# A nanobody against the toxin RelE, swap by swap

We start with a nanobody whose CDR3 loop lies against a helical face of its target, the Burkholderia addiction module toxin RelE.

The target: MAIKSIRRKARFQKEYDGLTDELRGQVDDALRDLMSDPIPAGRRFHSLNGFKNPKIYTIDVTSNKAYKISVEIDGTCATLRRVATHREIDRAP

The starting binder: EVQLVESGGGLVQTGDSLRLSCAASGSIRHADYMAWFRQAPGKQRELVARVSRGGSTDYADFAKVRFTISRDTAKQTVYLQMSSLRPEDTAVYYCAVKGFLYLYWGQGTQVTVSS

Predicted structure:
């Protein structure tokens, strides 16, 4: 079932606003792909082990996989939690 | 940061043509569309025309015949060619760039059409 709507947590918005123009554009591309059916395999969309309440997913932003977005999904609504380096997302999604 | 700079406005006579330009500084290569809006005194800002990433165009009814939107992707610039101008076209014309999560506006350029 494809994602049909996006919501944003305040932390995501603050991190997004701190990105360069180019990175913000790449985030926007990743979010367009998040809403696609299917999500392109190169985005490596998947759930993170150990997170069930709520389940947390990640999607890659950059082709070098340096940045990711963490999301919660409820039905067709994705809530964007964070955008940061892959290390930071792995540590605290 | 992305900044949009409009140019080409001015005072002209009924029947004249004008070409507006809007150039972006900073990267907008990921934008969904670039657009022109206008706002006359006492009225709400309204879409004039937009051009999508893929090149499709969309026009307000009043603009379909007399105005043409085009872009130069390499220069990150959008144009509005306005022909057969009328006093009711008098407005501040604004450039906009819409991404998935962002919307940028220029400061506007005044177009005044005298009878």
């Amino acid at each position: 079932m494809a994602i049909k709507s996006i919501r944003r947590k305040a932390r995501f918005q603050k991190e997004y606003d701190g990105l360069t123009d180019e990175l913000r554009g790449q985030v926007d591309d990743a979010l367009r792909d998040l809403m696609s059916d299917p999500i392109p395999a190169g985005r490596r969309f998947h759930s993170l082990n150990g997170f069930k309440n709520p389940k947390i997913y990640t999607i890659d932003v950059t082709s070098n996989k340096a940045y990711k977005i963490s999301v919660e999904i409820d039905g067709t609504c994705a809530t964007l939690r964070r955008v940061a380096t892959h290390r930071e997302i792995d540590r605290a999604p | 940061e992305v900044q949009l700079v409009e140019s080409g406005g001015g005072l002209v006579q009924t029947g004249d043509s004008l070409r507006l330009s809007c150039a972006a500084s900073g990267s907008i290569r990921h934008a969904d569309y670039m657009a022109w809006f206008r706002q006359a005194p006492g009225k709400q800002r309204e879409l004039v025309a937009r051009v999508s990433r893929g090149g499709s165009t969309d026009y307000a009814d009043f603009a379909k015949v007399r105005f043409t939107i085009s872009r130069d992707t390499a220069k990150q610039t959008v144009y509005l060619q306005m022909s057969s101008l009328r006093p009711e076209d008098t407005a501040v014309y604004y450039c906009a760039v819409k991404g998935f999560l962002y919307l940028y506006w220029g400061q506007g350029t005044q177009v005044t059409v005298s009878s």

Every structure and outcome you'll see is a computational estimate, and none has been measured. Numbering runs sequentially along each chain, with no antibody scheme.

In CDR3, the binder's Phe100 and Leu101 cover a largely hydrophobic patch, and both hydrogen-bond through the backbone to the target's Asp28. Beside them, the binder's Arg29, Asp32 and Arg53 form salt bridges with the target's Glu22, Arg32 and Asp29, respectively. This is our working design, the one each trial is built on and compared with until a better one replaces it.

## Trial 1: R29N+H30R

In CDR1, Arg29 pairs with the target's Glu22, while His30 hydrogen-bonds to its Glu22, Asp29 and Arg32. If the binder undergoes R29N+H30R, its complex is predicted to form less readily. No reliable pose emerges. Perhaps a long arginine fits poorly where histidine lay against the helix, but either swap could be responsible.

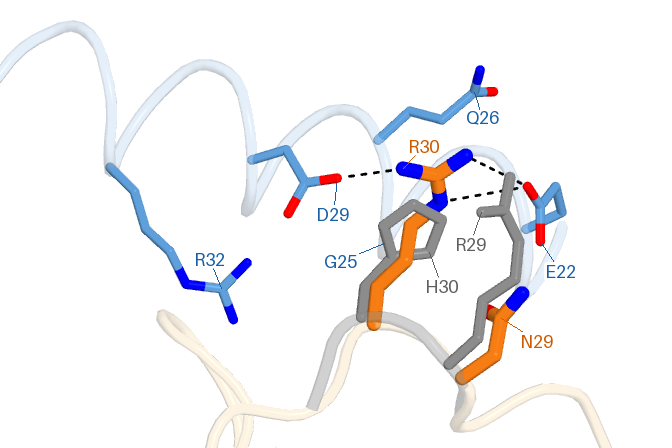
R29N+H30R near the target's Glu22, Gly25, Gln26, Asp29 and Arg32, with old side chains gray, new ones orange and target residues blue. The close-ups each come from a single predicted structure, whose polar contacts are dashed; the discussion ignores those that don't recur across predictions.

## Trial 2: M34L+L103S

Neither Met34 in CDR1 nor Leu103 in CDR3 keeps up any contact with the target. The predicted effect of M34L+L103S is a looser hold. The binder's placement becomes uncertain, and the contacts don't tell us why.

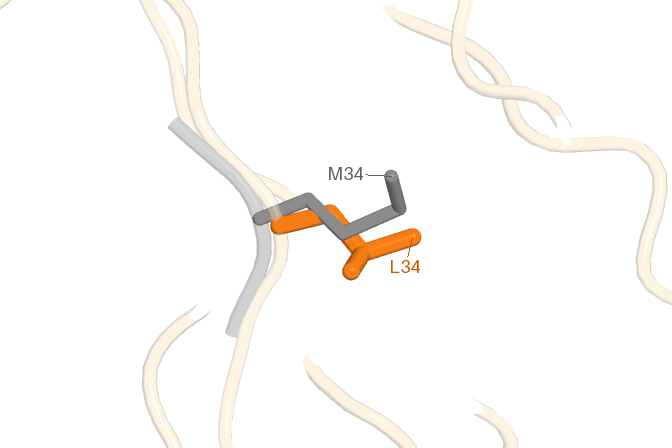
M34L, with no target residue near enough to draw.

## Trial 3: L101I+Y104K

In CDR3, Leu101 nestles among the target's Arg8, Phe12, Tyr16 and Leu31, while Tyr104 just grazes its Arg24. Here's my read on the prediction for L101I+Y104K: probably a large gain in affinity.

Ile101 keeps the same partners. Lys104 forms a salt bridge with the target's Asp21, despite the like charge of Arg24 nearby, while the binder's Ser27 and His30 lose hydrogen bonds to the target's Glu22. The new charge pair is a plausible reason for the gain, though the swaps arrive together. We carry both forward.

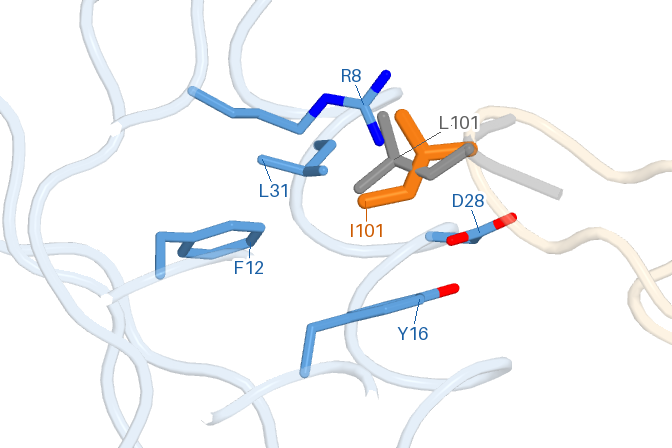
L101I among the target's Arg8, Phe12, Tyr16, Asp28 and Leu31.

## Trial 4: D32G+I101V

The binder's Asp32 pairs with the target's Arg32, and Ile101 fills the hydrophobic patch. Per the model, binding after D32G+I101V moves sharply downward. Glycine gives up the salt bridge, and valine reaches the same neighbors with one carbon fewer. Lost charge pairing and thinner packing may both contribute.

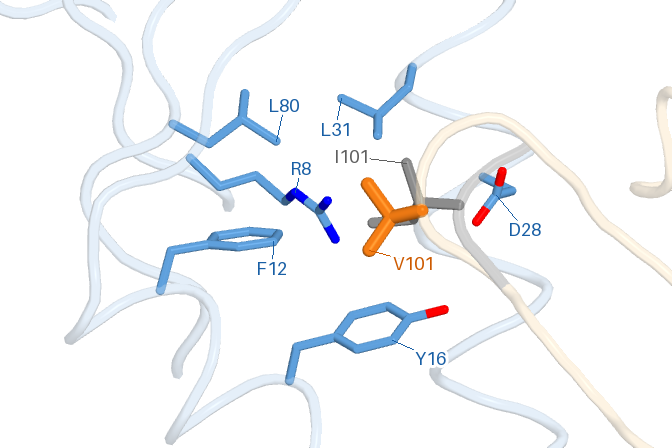
I101V among the target's Arg8, Phe12, Tyr16 and Leu31.

## Trial 5: G99Y+F100I

In CDR3, Gly99 skims the target's Asp28 and Arg32, and Phe100 rests against those two plus Ile6, Leu31 and Met35. G99Y+F100I yields what is predicted to be a much looser binder, with no dependable pose. Tyrosine may crowd the helix, and isoleucine may miss the ring's broad reach.

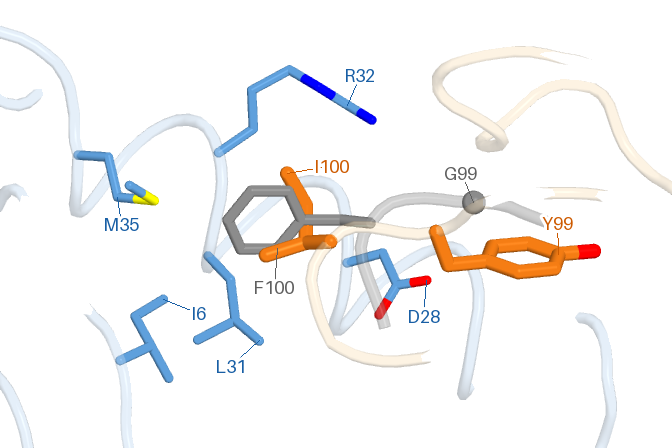
G99Y+F100I beside the target's Ile6, Asp28, Leu31, Arg32 and Met35.

## Trial 6: R29S+I101L

In the working design, Arg29 bridges to the target's Glu22 and Asp29, and Ile101 sits in its patch. With R29S+I101L, the binder is expected to hold the target far less firmly.

Ser29 makes no lasting contact, while Leu101 keeps isoleucine's partners. The binder's Tyr102 also loses hydrogen bonds to the target's Tyr16 and Asp21, so the cost may lie partly away from the swaps themselves.

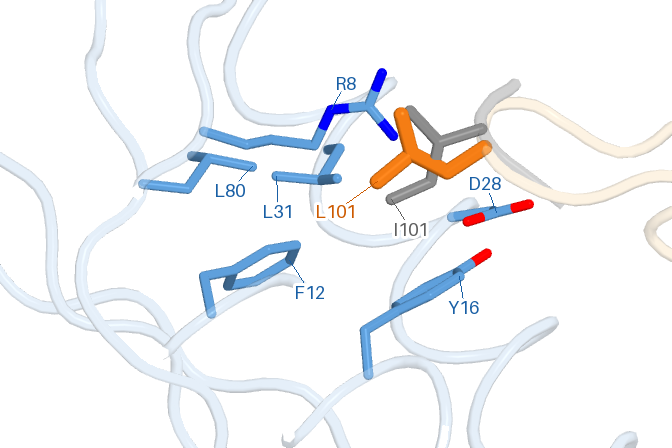
I101L among the target's Arg8, Phe12, Tyr16 and Leu31.

## Trial 7: R29D+I101T

We take the same two residues, Arg29 with its salt bridges and Ile101 with its hydrophobic neighbors. If the binder undergoes R29D+I101T, the complex is predicted to form far less readily. The pose is unresolved, but an acid facing acids and a hydroxyl in a greasy patch are both plausible liabilities.

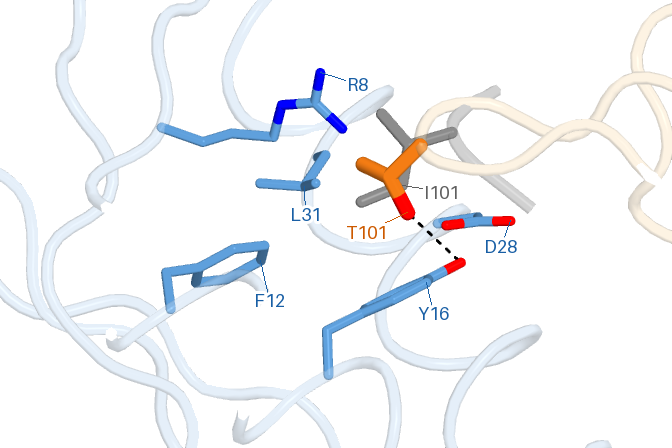
I101T beside the target's Arg8, Phe12, Tyr16, Asp28 and Leu31.

## Trial 8: F100M+I101G

Phe100 and Ile101 flank the target's Leu31 and together cover the patch. The computed effect of F100M+I101G is a much looser hold, with no trustworthy pose. Removing one side chain and trading a ring for a flexible chain probably leaves too little to anchor the loop.

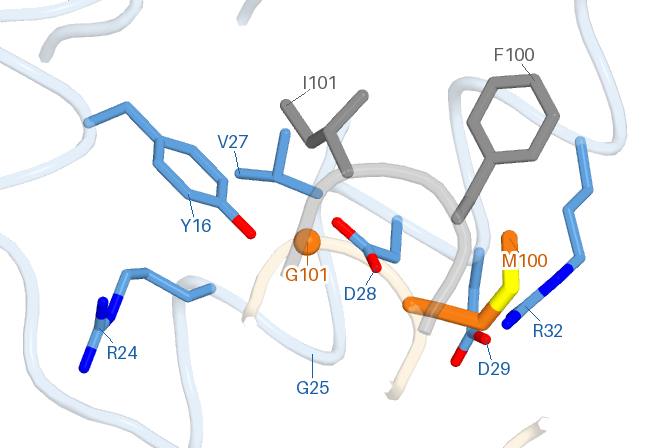
F100M+I101G laid onto the working design's pose, near the target's Tyr16, Arg24, Asp28 and Arg32.

## Trial 9: I101W+L103N

Ile101 touches the target's Arg8, Phe12, Tyr16 and Leu31, and Leu103 only brushes its Arg24. My read on the modelled I101W+L103N is a probable large loss in affinity.

The pose shifts. Trp101 reaches the target's Ile6 and Leu80 and hydrogen-bonds to Tyr16 and Asp28, but leaves Phe12. Asn103 holds on to nothing, and the binder's Glu1 loses the target's Asp21. The bulky ring may find its new partners only by displacing the binder.

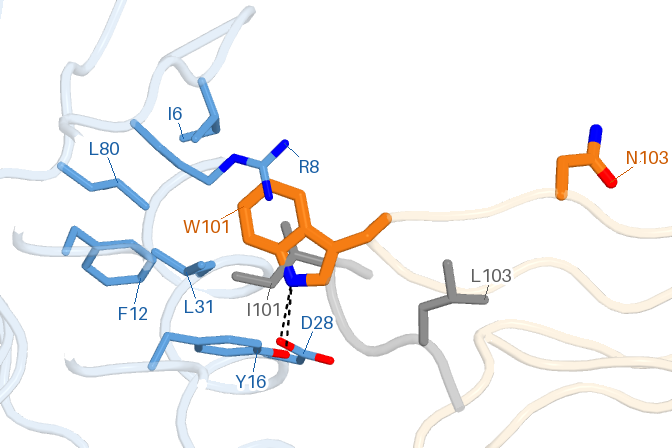
I101W+L103N with the target's Ile6, Arg8, Phe12, Tyr16, Leu31 and Leu80.

## Trial 10: R29K+F100W

Arg29 pairs with two target acids, and Phe100 lies between the target's Ile6, Leu31 and Met35. Per the model, binding after R29K+F100W falls steeply, and the placement is unreliable. Lysine keeps the charge, so I suspect the larger ring, though this pair can't establish that.

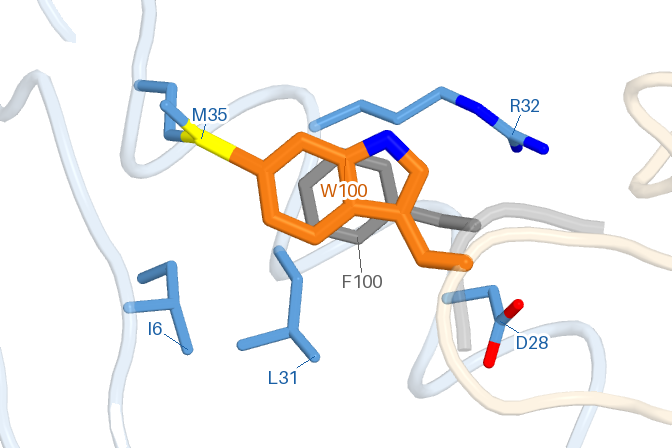
F100W beside the target's Ile6, Asp28, Leu31, Arg32 and Met35.

## Trial 11: I101L+L103A

Again Ile101 is in the patch, and Leu103 is at the fringe by the target's Arg24. I101L+L103A yields a binder predicted to be about equivalent to the working design, which we keep.

Leu101 has the same partners, and Ala103 still grazes Arg24. Leucine therefore looks acceptable, hinting that Lys104 mattered more in trial 3. Notice too that the binder's Arg29 loses both salt bridges at no evident cost, so their loss alone may not explain trial 6.

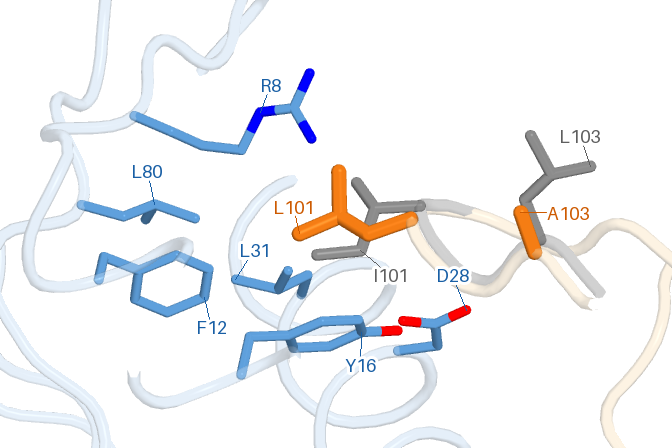
I101L+L103A with the target's Arg8, Phe12, Tyr16 and Leu31.

## Trial 12: D32T+G99T

The binder's Asp32 and Gly99 both lie by the target's Arg32, one salt-bridged and the other in glancing contact. With D32T+G99T, the predicted hold is far less firm, and no clear pose remains. Threonine removes the charge at one position and may be too bulky at the other.

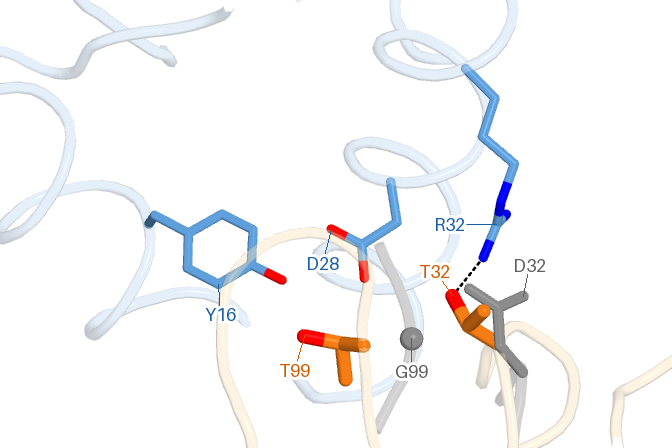
D32T+G99T near the target's Tyr16, Asp28 and Arg32.

## Trial 13: R29N+Y102H

Arg29 has its two salt bridges. Tyr102, in CDR3, hydrogen-bonds to the target's Tyr16, Asp21 and Asp28 and leans on Asp21 and Arg24. If the binder undergoes R29N+Y102H, we expect the complex to form much less readily.

Asn29 has no regular partner, and His102 merely rests on Tyr16. Losing tyrosine's network seems the likelier cause, although the other swap may add to it.

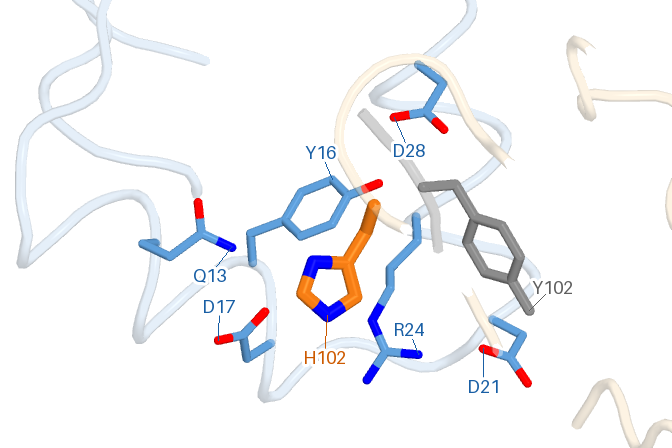
Y102H near the target's Tyr16, Asp21, Arg24 and Asp28.

## Trial 14: G99A+I101V

Gly99 passes close to the target's Asp28 and Arg32, and Ile101 occupies the patch. The modelled effect of G99A+I101V is a far looser hold, without a credible pose. The loop may need glycine's small size or backbone freedom, but valine also appeared in trial 4's loss.

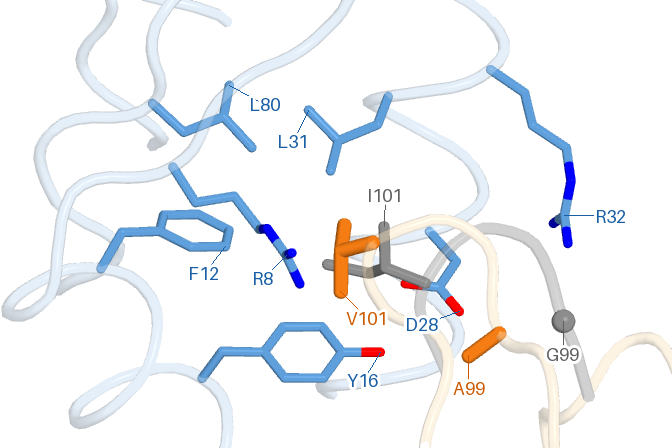
G99A+I101V near the target's Phe12, Tyr16, Asp28, Leu31 and Arg32.

## Trial 15: R29P+R53S

Arg29 bridges to the target's Glu22 and Asp29, while Arg53, in CDR2, no longer has a consistent partner. My read on the prediction for R29P+R53S: probably a gain in affinity.

Pro29 gives up the salt bridges and settles against the target's Asp21 and Gly25, as the binder's His30 leaves Gly25. Ser53 stays clear of the target. Proline may stiffen CDR1 and fit snugly where the helix has no side chain. Serine also removes a positive charge that approaches the target's Arg32 in several models. We can't divide the credit, and both swaps join the working design.

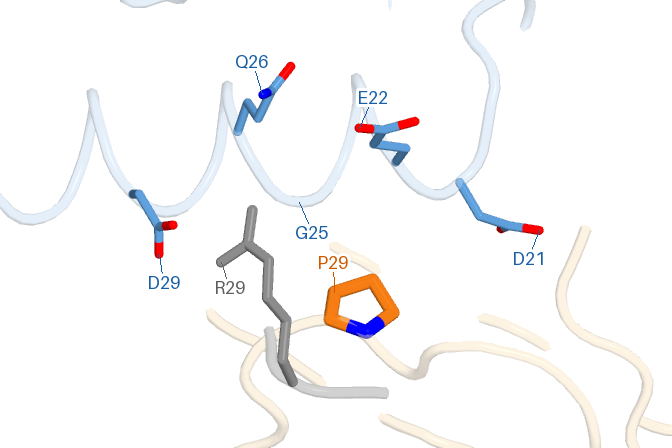
R29P beside the target's Asp21, Glu22, Gly25, Gln26 and Asp29.

## Trial 16: F100M+I101V

Phe100 and Ile101 still cover the patch around the target's Leu31. Per the model, binding after F100M+I101V drops a long way, and the pose becomes doubtful. Both replacements are hydrophobic, which suggests that shape and volume matter as well.

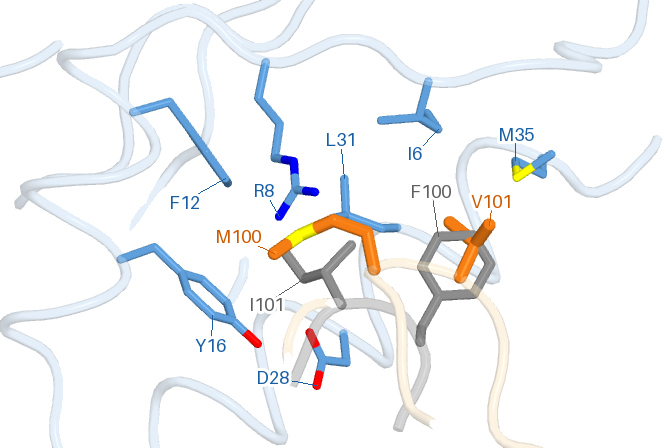
F100M+I101V beside the target's Ile6, Phe12, Tyr16, Leu31 and Met35.

## Trial 17: G99D+K104L

Gly99 lies just off the target's Asp28 and Arg32, and Lys104 pairs with its Asp21. G99D+K104L yields a predicted binder that is much looser and cannot be placed with confidence. Aspartate may be crowded and repelled by Asp28, and leucine cannot make the salt bridge.

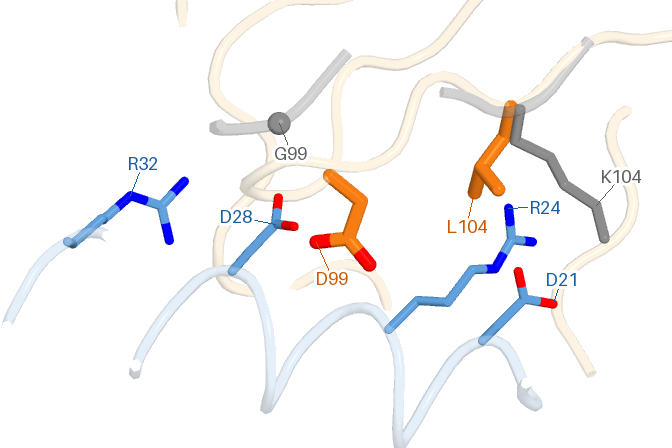
G99D+K104L laid onto the working design's pose, near the target's Asp21, Arg24, Asp28 and Arg32.

## The design we end with

The best design comes from trial 15 and carries R29P+R53S+L101I+Y104K. Its modelled interface is confident, and its predicted binding is far better than the start's.

The final binder: EVQLVESGGGLVQTGDSLRLSCAASGSIPHADYMAWFRQAPGKQRELVARVSSGGSTDYADFAKVRFTISRDTAKQTVYLQMSSLRPEDTAVYYCAVKGFIYLKWGQGTQVTVSS

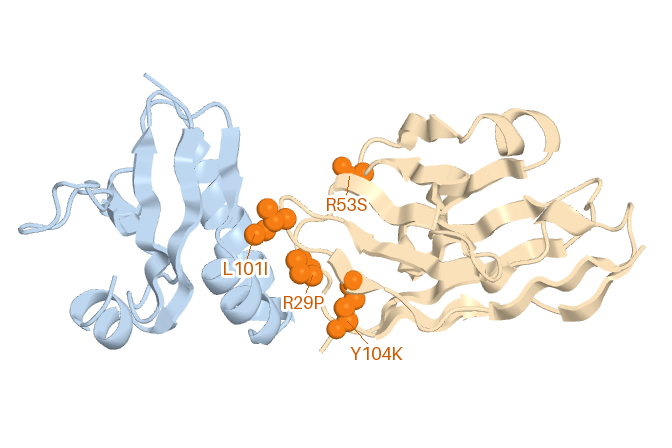
The whole final complex, with the target pale blue, the binder pale orange and the side chains that differ from the start as orange spheres.

## What this target wants

The predictions favor a CDR3 that fits the hydrophobic patch closely: phenylalanine at binder position 100 and isoleucine or leucine at 101, both with backbone hydrogen bonds to the target's Asp28. They favor glycine just before this pair and tyrosine just after it, reaching the target's Tyr16, Asp21 and Arg24.

Around that core, they favor the binder's Lys104 opposite the target's Asp21, and its Asp32 and His30 by the target's Arg32 and Asp29. Position 29 need not be charged, since proline there, together with serine at 53, comes out ahead. Position 103 appears to accept alanine.

Every trial paired two swaps, so single-position lessons remain inferences. With that caution, the predictions argue against any side chain at 99, replacing the ring at 100, smaller, polar or much bulkier residues at 101, and giving up the polar contacts at 32, 102 or 104.